# Shaping a Nanobody Against a Bacillaceae Thioredoxin

A tryptophan sits on a loop of this Bacillaceae thioredoxin, directly ahead of a cysteine. Its broad ring marks a site made of polar loops and of helices bearing both hydrophobic and charged side chains.

Target sequence: MSLNSWFDKGMTFGEYVDSMSVNKEQLQYIYNEVSIPEDTAQKLSSLKEKNWKVVALTADWCGDALLNVPVIQKMAEIANIDTRFLIRDENLELMDQYLTNGKSRSIPIFIFMDTEGKEVKVWGPRSEQVEGLVSEMKKDFPAKDDPNFQEKQTAVLKTIRETFVENKALWSSVIESVEQKFLS

Starting nanobody: QVQLQESGGGLVQAGDSLRLSCTTSGSTSSIEFMGWFRQAPGEEREFGASIFWDGSTNYADSVKGRFTISRDNAKNTVYLQMNSLKAEDTAVYYCAALLWDSDDIFIGTRYWGQGTQVTVSS

The predicted pose of the binder on its target:
């Protein structure tokens, strides 16, 4: 199946948001509140003539998707990049072509293509700054044999999600990472 | 690594009540939430109700006030109490669980049961 065919299968951003069973309000908050710096917006506007499209592999439960989908959607709107969203678990044939480190079905993954459906850029799942934060917070995870493992894991994951929603420096790190990917 | 088994489906009349059960087995220690989804013939699967590890619940507008999700941790079972059933509630009801990957805390896997048929006759 071509990337154009995968794109055509995907939901629009509005359809994706409507389909969400978790994290919906937090995603909408980030989308509404993120502000793309003027100099970045000018650079993104230079991409309008390329007529890129993007298909993203995502899921509503994913904290990285909660952060990155709304930020990148806002950037894509400025760049006139048409966006579509695929649920990872329903599209494993595509997901397994875009494994992180050749092993992990990490999401979100954004697959940018030209009008002929040829891959031009791939971004995800995280900016370097967010990866550093996640690696540090993983040190707080309980041992798997901890009698309170689920309680402690849930608390760490909740804290990470709250940080993604509240810490706008992380939003800026996503903007910078995506800008660098587009202009490299 | 987790198995989900639904029970309690059947044929009922409009206005009746029905209780679905979903029992989990296997590696259940990393379940973030469990829920019920439903799929009518020719339609997309839609969210019905969910219950998170911390006990919080969510409901789709179409079932809010009529359906109640609950959990019995001692039995590893989640229930969906469906009251005031309508013909439009006719669907296959799927139990679902989200589990976090033990090695990558942001990678989840959603597991599904095989579904149980609920048919509401008018």
């Amino acid at each position: 199946m071509s990337l154009n065919s995968w794109f055509d299968k995907g939901m629009t951003f509005g359809e994706y948001v409507d389909s969400m069973s978790v994290n919906k309000e937090q995603l909408q908050y980030i989308y509404n509140e993120v502000s793309i710096p003027e100099d970045t917006a000018q650079k993104l506007s230079s991409l309008k003539e390329k007529n890129w499209k993007v298909v993203a592999l995502t899921a509503d439960w994913c904290g990285d998707a909660l952060l990155n989908v709304p930020v990148i959607q806002k950037m894509a709107e400025i760049a006139n990049i048409d966006t579509r969203f695929l649920i990872r678990d329903e599209n494993l044939e595509l997901m397994d072509q875009y494994l992180t480190n050749g092993k992990s079905r990490s999401i979100p993954i954004f697959i940018f293509m030209d009008t002929e459906g040829k891959e031009v850029k791939v971004w995800g799942p995280r900016s370097e700054q967010v990866e550093g934060l996640v690696s540090e917070m993983k040190k707080d995870f309980p041992a798997k044999d901890d009698p309170n493992f689920q309680e402690k894991q849930t608390a760490v994951l909740k804290t990470i999600r709250e940080t993604f929603v509240e810490n706008k420096a992380l939003w800026s790190s996503v903007i910078e990472s995506v800008e660098q990917k587009f202009l490299s | 690594q987790v198995q989900l088994q639904e029970s309690g489906g059947g044929l009922v009349q409009a206005g009746d009540s029905l209780r679905l059960s979903c029992t989990t087995s296997g590696s259940t220690s990393s379940i973030e939430f469990m829920g019920w989804f439903r799929q009518a013939p020719g339609e997309e699967r839609e969210f019905g109700a969910s219950i998170f590890w911390d006990g919080s619940t969510n409901y789709a507008d179409s079932v809010k006030g009529r359906f109640t999700i609950s959990r019995d941790n001692a039995k590893n079972t989640v229930y969906l109490q469906m009251n005031s059933l309508k013909a439009e509630d006719t669907a296959v009801y799927y139990c679902a669980a989200l589990l976090w990957d033990s090695d990558d805390i942001f990678i989840g896997t959603r597991y599904w049961g095989q579904g149980t048929q609920v048919t509401v006759s008018s």

All structures and binding outcomes here are computed, and none is measured. Residues are numbered sequentially along each chain, not by an antibody scheme. Every swap is made in the nanobody, starting from the best design so far, the incumbent.

## Ser30→Gly, Trp100→Asn and Gly108→Gln

This variant looks like a step backward in predicted binding. In the incumbent's CDR3, Trp100 lies against target Trp61, Gln153 and Leu157, and the Gly108 backbone hydrogen-bonds to target Arg88. Ser30 in CDR1 only grazes target Gln150. The variant has no reliable pose, so no swap can be singled out.

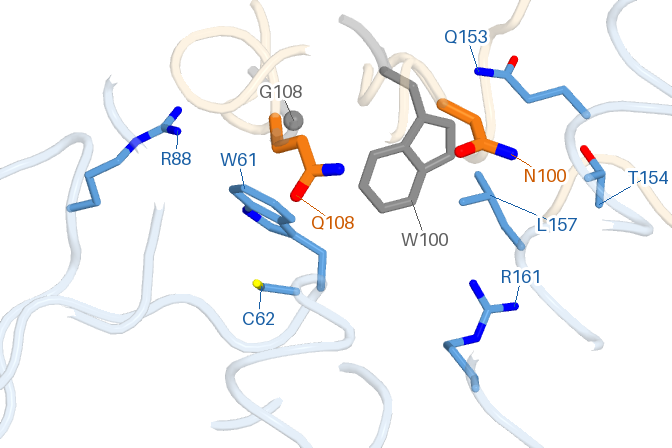
Gly108→Gln and Trp100→Asn laid onto the earlier pose, with old side chains gray, new ones orange, and target residues including Trp61, Arg88 and Leu157 blue. The close-ups each come from a single predicted structure, whose polar contacts are dashed; a bond that most other predictions lack is treated as absent in the text.

## Phe106→Trp and Gly108→Ser

For this binder, the pair is predicted to hinder binding. Phe106 in CDR3 rests among target Val134, Leu157 and Ile160. A larger ring may crowd this hydrophobic patch, but the second swap and an uncertain pose leave that unproven.

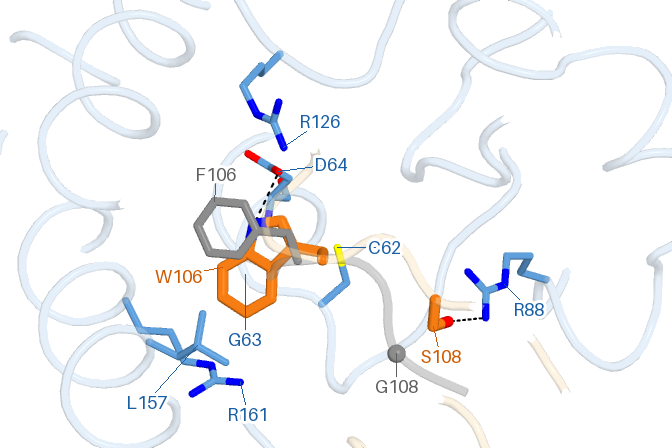
Phe106→Trp and Gly108→Ser near target Asp64, Arg88 and Leu157.

## Leu98→Arg, Asp103→Glu and Phe106→Leu

This CDR3 variant probably binds less strongly, by prediction. It puts a charge where Leu98 touches target Trp61, lengthens the acid paired with target Lys144, and removes the ring at 106. No dependable structure shows which matters.

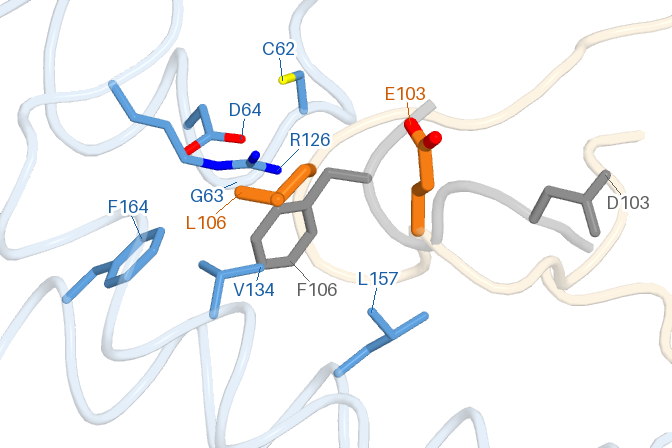
Phe106→Leu and Asp103→Glu laid onto the earlier pose, near target Arg126, Val134 and Leu157.

## Ile107→Gln

As a result of this swap, predicted affinity increases, and the variant becomes the incumbent. The old isoleucine leans on target loop residues Arg105 and Ser106. Glutamine keeps the Ser106 contact and hydrogen-bonds to the backbone of the target's own Ile107, suggesting that an amide suits this polar edge.

Its neighbors adjust too. Binder Asp104 gains a salt bridge to target Arg126, while binder Asp103 trades its bridge with Lys144 for a backbone hydrogen bond to target Lys138.

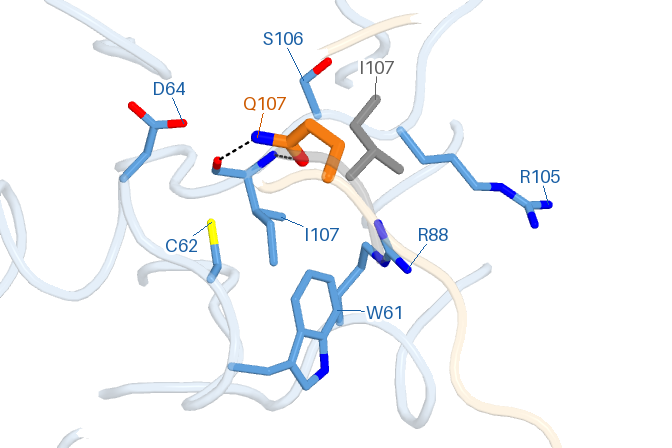
Ile107→Gln beside target Arg105, Ser106 and Ile107.

## Ser29→Val and Phe106→Ile

This variant is predicted to be strongly affinity-lowering. Ser29 in CDR1 only brushes the target, whereas Phe106 now touches target Cys62, Gly63, Leu157, Ile160, Arg161 and Phe164. Isoleucine, branched close to its backbone, may fit this pocket poorly, although no trustworthy pose separates the two swaps.

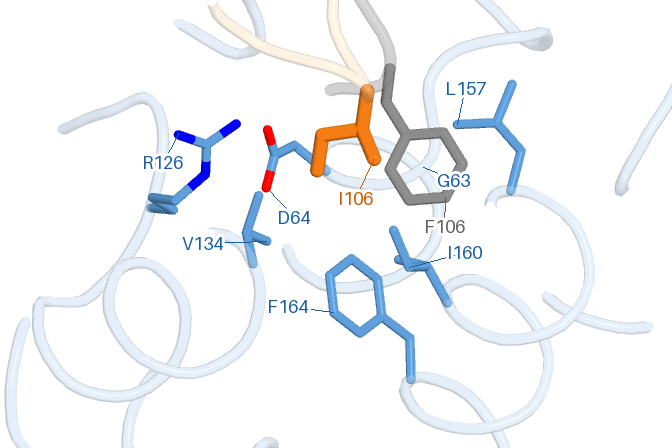
Phe106→Ile among target Leu157, Ile160 and Phe164.

## Ile105→Trp and Gly108→Val

The double swap looks like a large step backward in modelled binding. Ile105 nestles among target Val134, Lys138, Phe141 and Leu157. Both swaps add bulk to CDR3, so crowding is plausible, but the variant cannot be placed reliably.

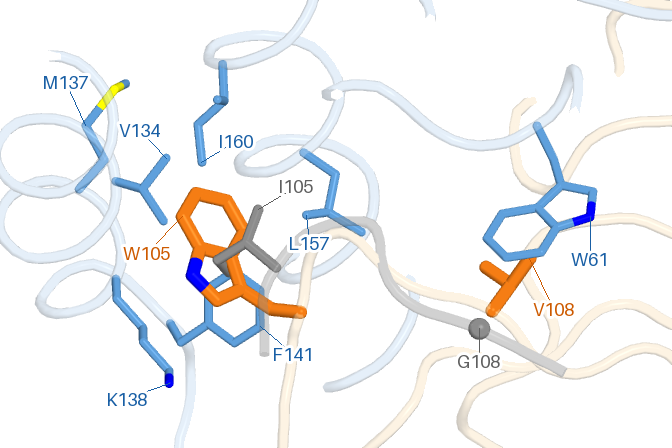
Ile105→Trp and Gly108→Val laid onto the earlier pose, near target Trp61, Lys138 and Phe141.

## Phe106→Leu

For this binder, leucine is about binding-neutral in prediction, and the incumbent stays. It keeps target Ile160 and Phe164 and exchanges the ring's other partners for Asp64 and Val134. Elsewhere, binder Trp53 gains a hydrogen bond to target Gln150, while the Ile105 backbone loses its bond to target Arg126. The pocket apparently does not require an aromatic ring.

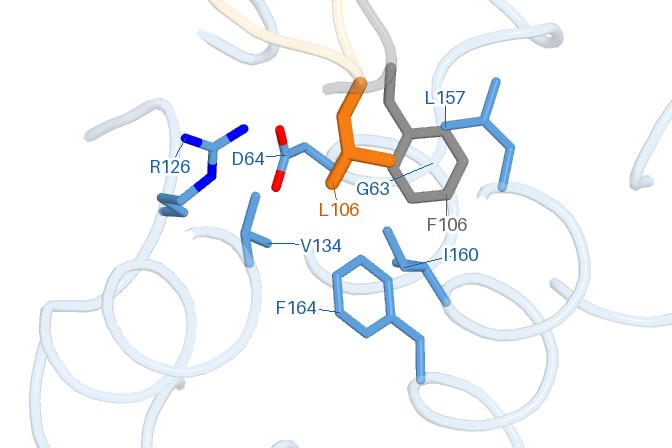
Phe106→Leu among target Asp64, Val134, Ile160 and Phe164.

## Leu98→Phe, Asp104→Leu and Gln107→Gly

With these swaps, predicted affinity decreases sharply. The variant enlarges the side chain against target Trp61 and removes those bonded to target Arg126 and Ile107. Losing polar anchors may explain the result, though no credible pose confirms it.

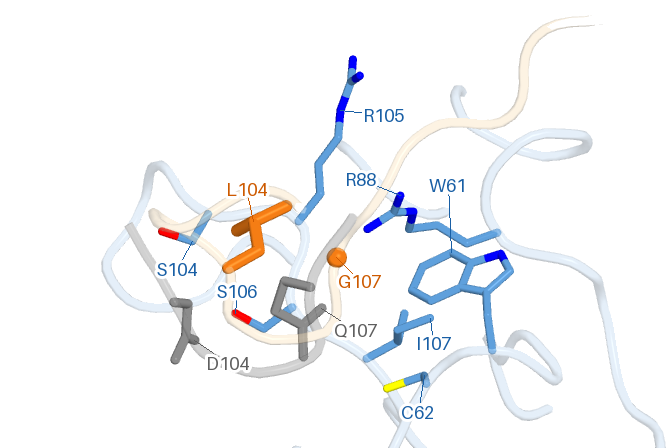
Asp104→Leu and Gln107→Gly near target Arg105, Ser106 and Ile107.

## Trp53→Arg and Phe106→Leu

This pair is computed to be affinity-lowering. Trp53 in CDR2 covers target Gln150, Glu151 and Thr154. Arginine keeps Gln150 and hydrogen-bonds to target Gln153 and Thr154, while Leu106 still occupies its pocket. Since Leu106 alone is neutral, arginine is the likelier cause: its new bonds seem not to replace a broad ring against the helix.

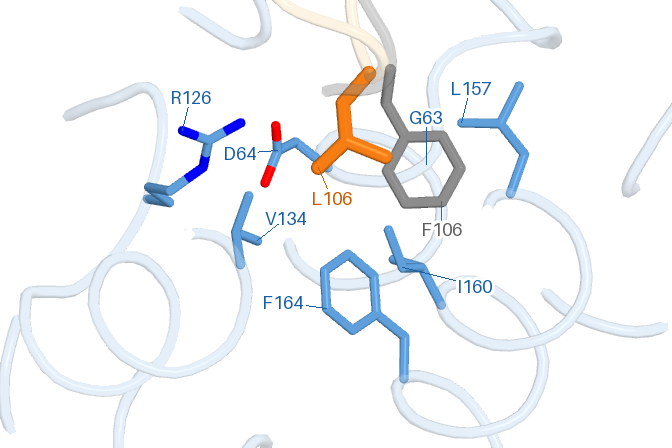
Phe106→Leu beside target Val134, Ile160 and Phe164.

## Gly108→Tyr

This single swap looks like a major setback for predicted binding, and no convincing pose remains. Glycine presents its backbone to target Arg88 with no side chain to accommodate. Tyrosine probably needs more room than this spot offers, or distorts the loop.

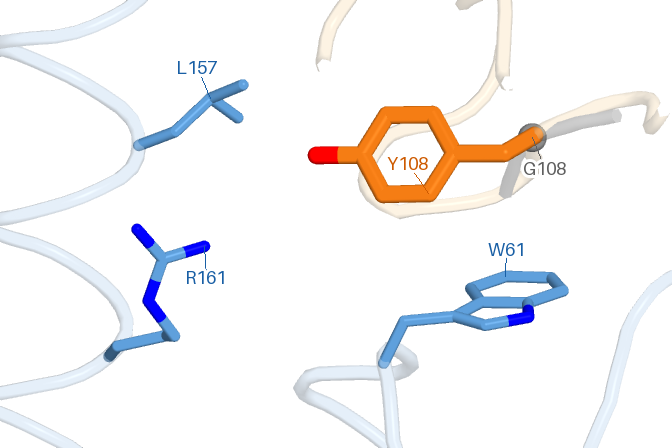
Gly108→Tyr near target Trp61, Leu157 and Arg161.

## Asp104→Glu, Phe106→Val and Gly108→Met

Together, these swaps are expected to hinder binding severely. They lengthen the acid paired with target Arg126, shrink the pocket residue and again put bulk at 108. The last could suffice, but the unresolved pose cannot settle it.

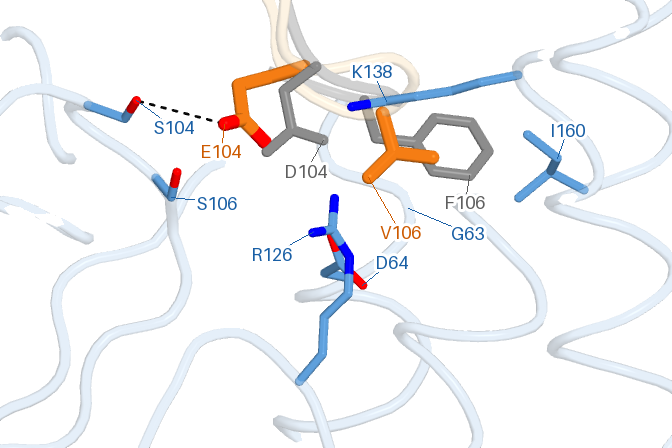
Phe106→Val and Asp104→Glu near target Asp64, Arg126 and Ile160.

## Ile31→Leu, Asp103→Thr and Phe106→Val

The prediction is that this variant probably binds far less strongly. Ile31 and Asp103 bond to target Gln150 and Lys138 through their backbones, which other residues could in principle do. Suspicion therefore falls on valine underfilling the pocket, without a firm pose to check.

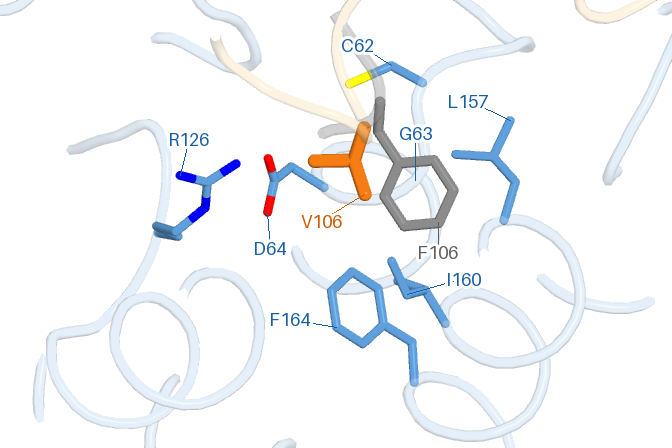
Phe106→Val among target Gly63, Ile160 and Phe164.

## Ser50→Arg, Ile105→Val and Gly108→Ser

As a result of these swaps, computed affinity decreases. Arg50 in CDR2 turns a glancing contact with target Ser21 into a hydrogen bond to its backbone. Ser108 keeps the Arg88 bond and touches target Trp61, so a small side chain can fit. However, Val105 lacks isoleucine's contacts with target Val134, Lys138 and Arg126, and binder Trp100 leaves Trp61. Such losses may outweigh the gains.

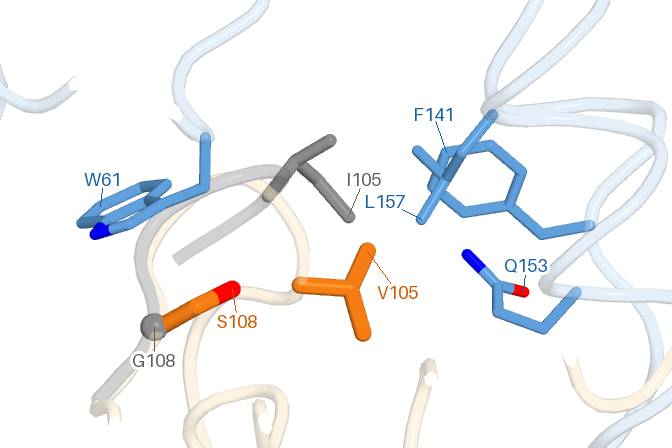
Ile105→Val and Gly108→Ser, with the old binder laid onto the new pose, near target Trp61, Phe141 and Leu157.

## Ser29→Leu and Phe33→Ile

This CDR1 variant is predicted to be strongly affinity-enhancing, and both swaps join Gln107 in the incumbent. Leu29 settles against target Phe149, which serine only skims, and Ile33 contacts target Val22 where phenylalanine meets Trp61. Binder Ser30 and Ser50 gain hydrogen bonds to target Gln153 and the Ser21 backbone. Better hydrophobic fit is a reasonable explanation, with the credit belonging to the pair.

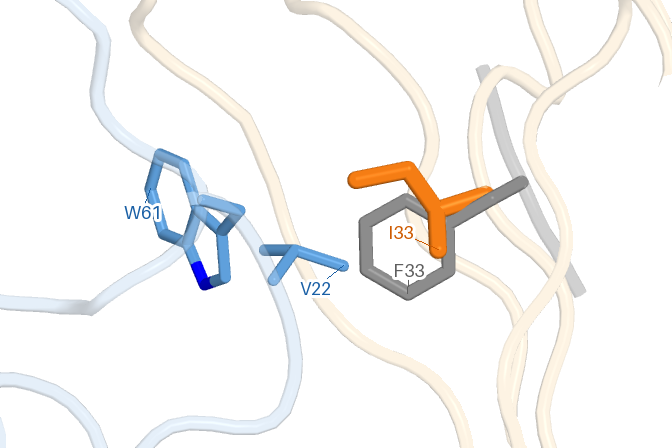
Phe33→Ile beside target Val22 and Trp61.

## Phe52→Arg, Trp100→Ile and Phe106→Leu

This variant looks like an improvement in predicted binding, and all its swaps are kept. Arg52 in CDR2 preserves the contact with target Val22 and adds a hydrogen bond to Asn23, despite lying against the target's like-charged Arg161. Ile100 retains target Gln153 and Leu157 but releases Trp61, and Leu106 takes over the pocket.

Binder Leu29 also gains contacts with target Lys144 and Gln150, while binder Asp54 loses a salt bridge to Lys158. These mixed changes offer no single explanation.

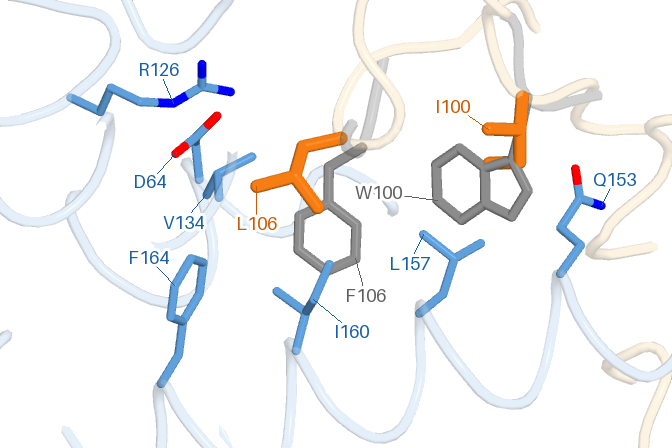
Phe106→Leu and Trp100→Ile near target Gln153, Leu157, Ile160 and Phe164.

## What the target wants

The best design, predicted to bind far better than the start, carries Ser29→Leu, Phe33→Ile, Phe52→Arg, Trp100→Ile, Phe106→Leu and Ile107→Gln.

Final sequence: QVQLQESGGGLVQAGDSLRLSCTTSGSTLSIEIMGWFRQAPGEEREFGASIRWDGSTNYADSVKGRFTISRDNAKNTVYLQMNSLKAEDTAVYYCAALLIDSDDILQGTRYWGQGTQVTVSS

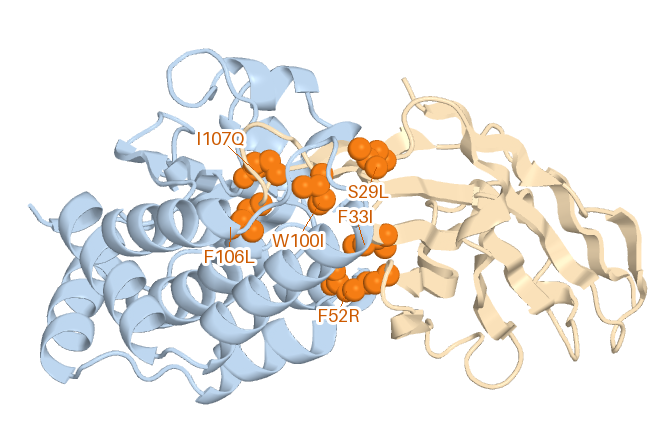
The final complex, with the target pale blue, the binder pale orange and side chains that differ from the start as orange spheres.

The predictions favor a CDR3 with hydrophobic side chains facing the target's helices: isoleucine or tryptophan at 100, isoleucine at 105, and leucine or phenylalanine at 106. Binder Leu98 covers target Trp61. Polar anchors surround this core, with binder Asp104, Gln107, Gly108 and Arg110 engaging target Arg126, Ile107, Arg88 and Asp60, respectively.

Outside CDR3, they favor aliphatic residues at 29 and 33 together, against target Phe149 and Val22, and tryptophan at 53. Arginine is accommodated at 52.

They argue most directly against bulk at 108. With less certainty, because the swaps come in combination, they also disfavor valine, isoleucine or tryptophan at 106, resizing Ile105, arginine at 53, and stripping the polar side chains from 104 and 107.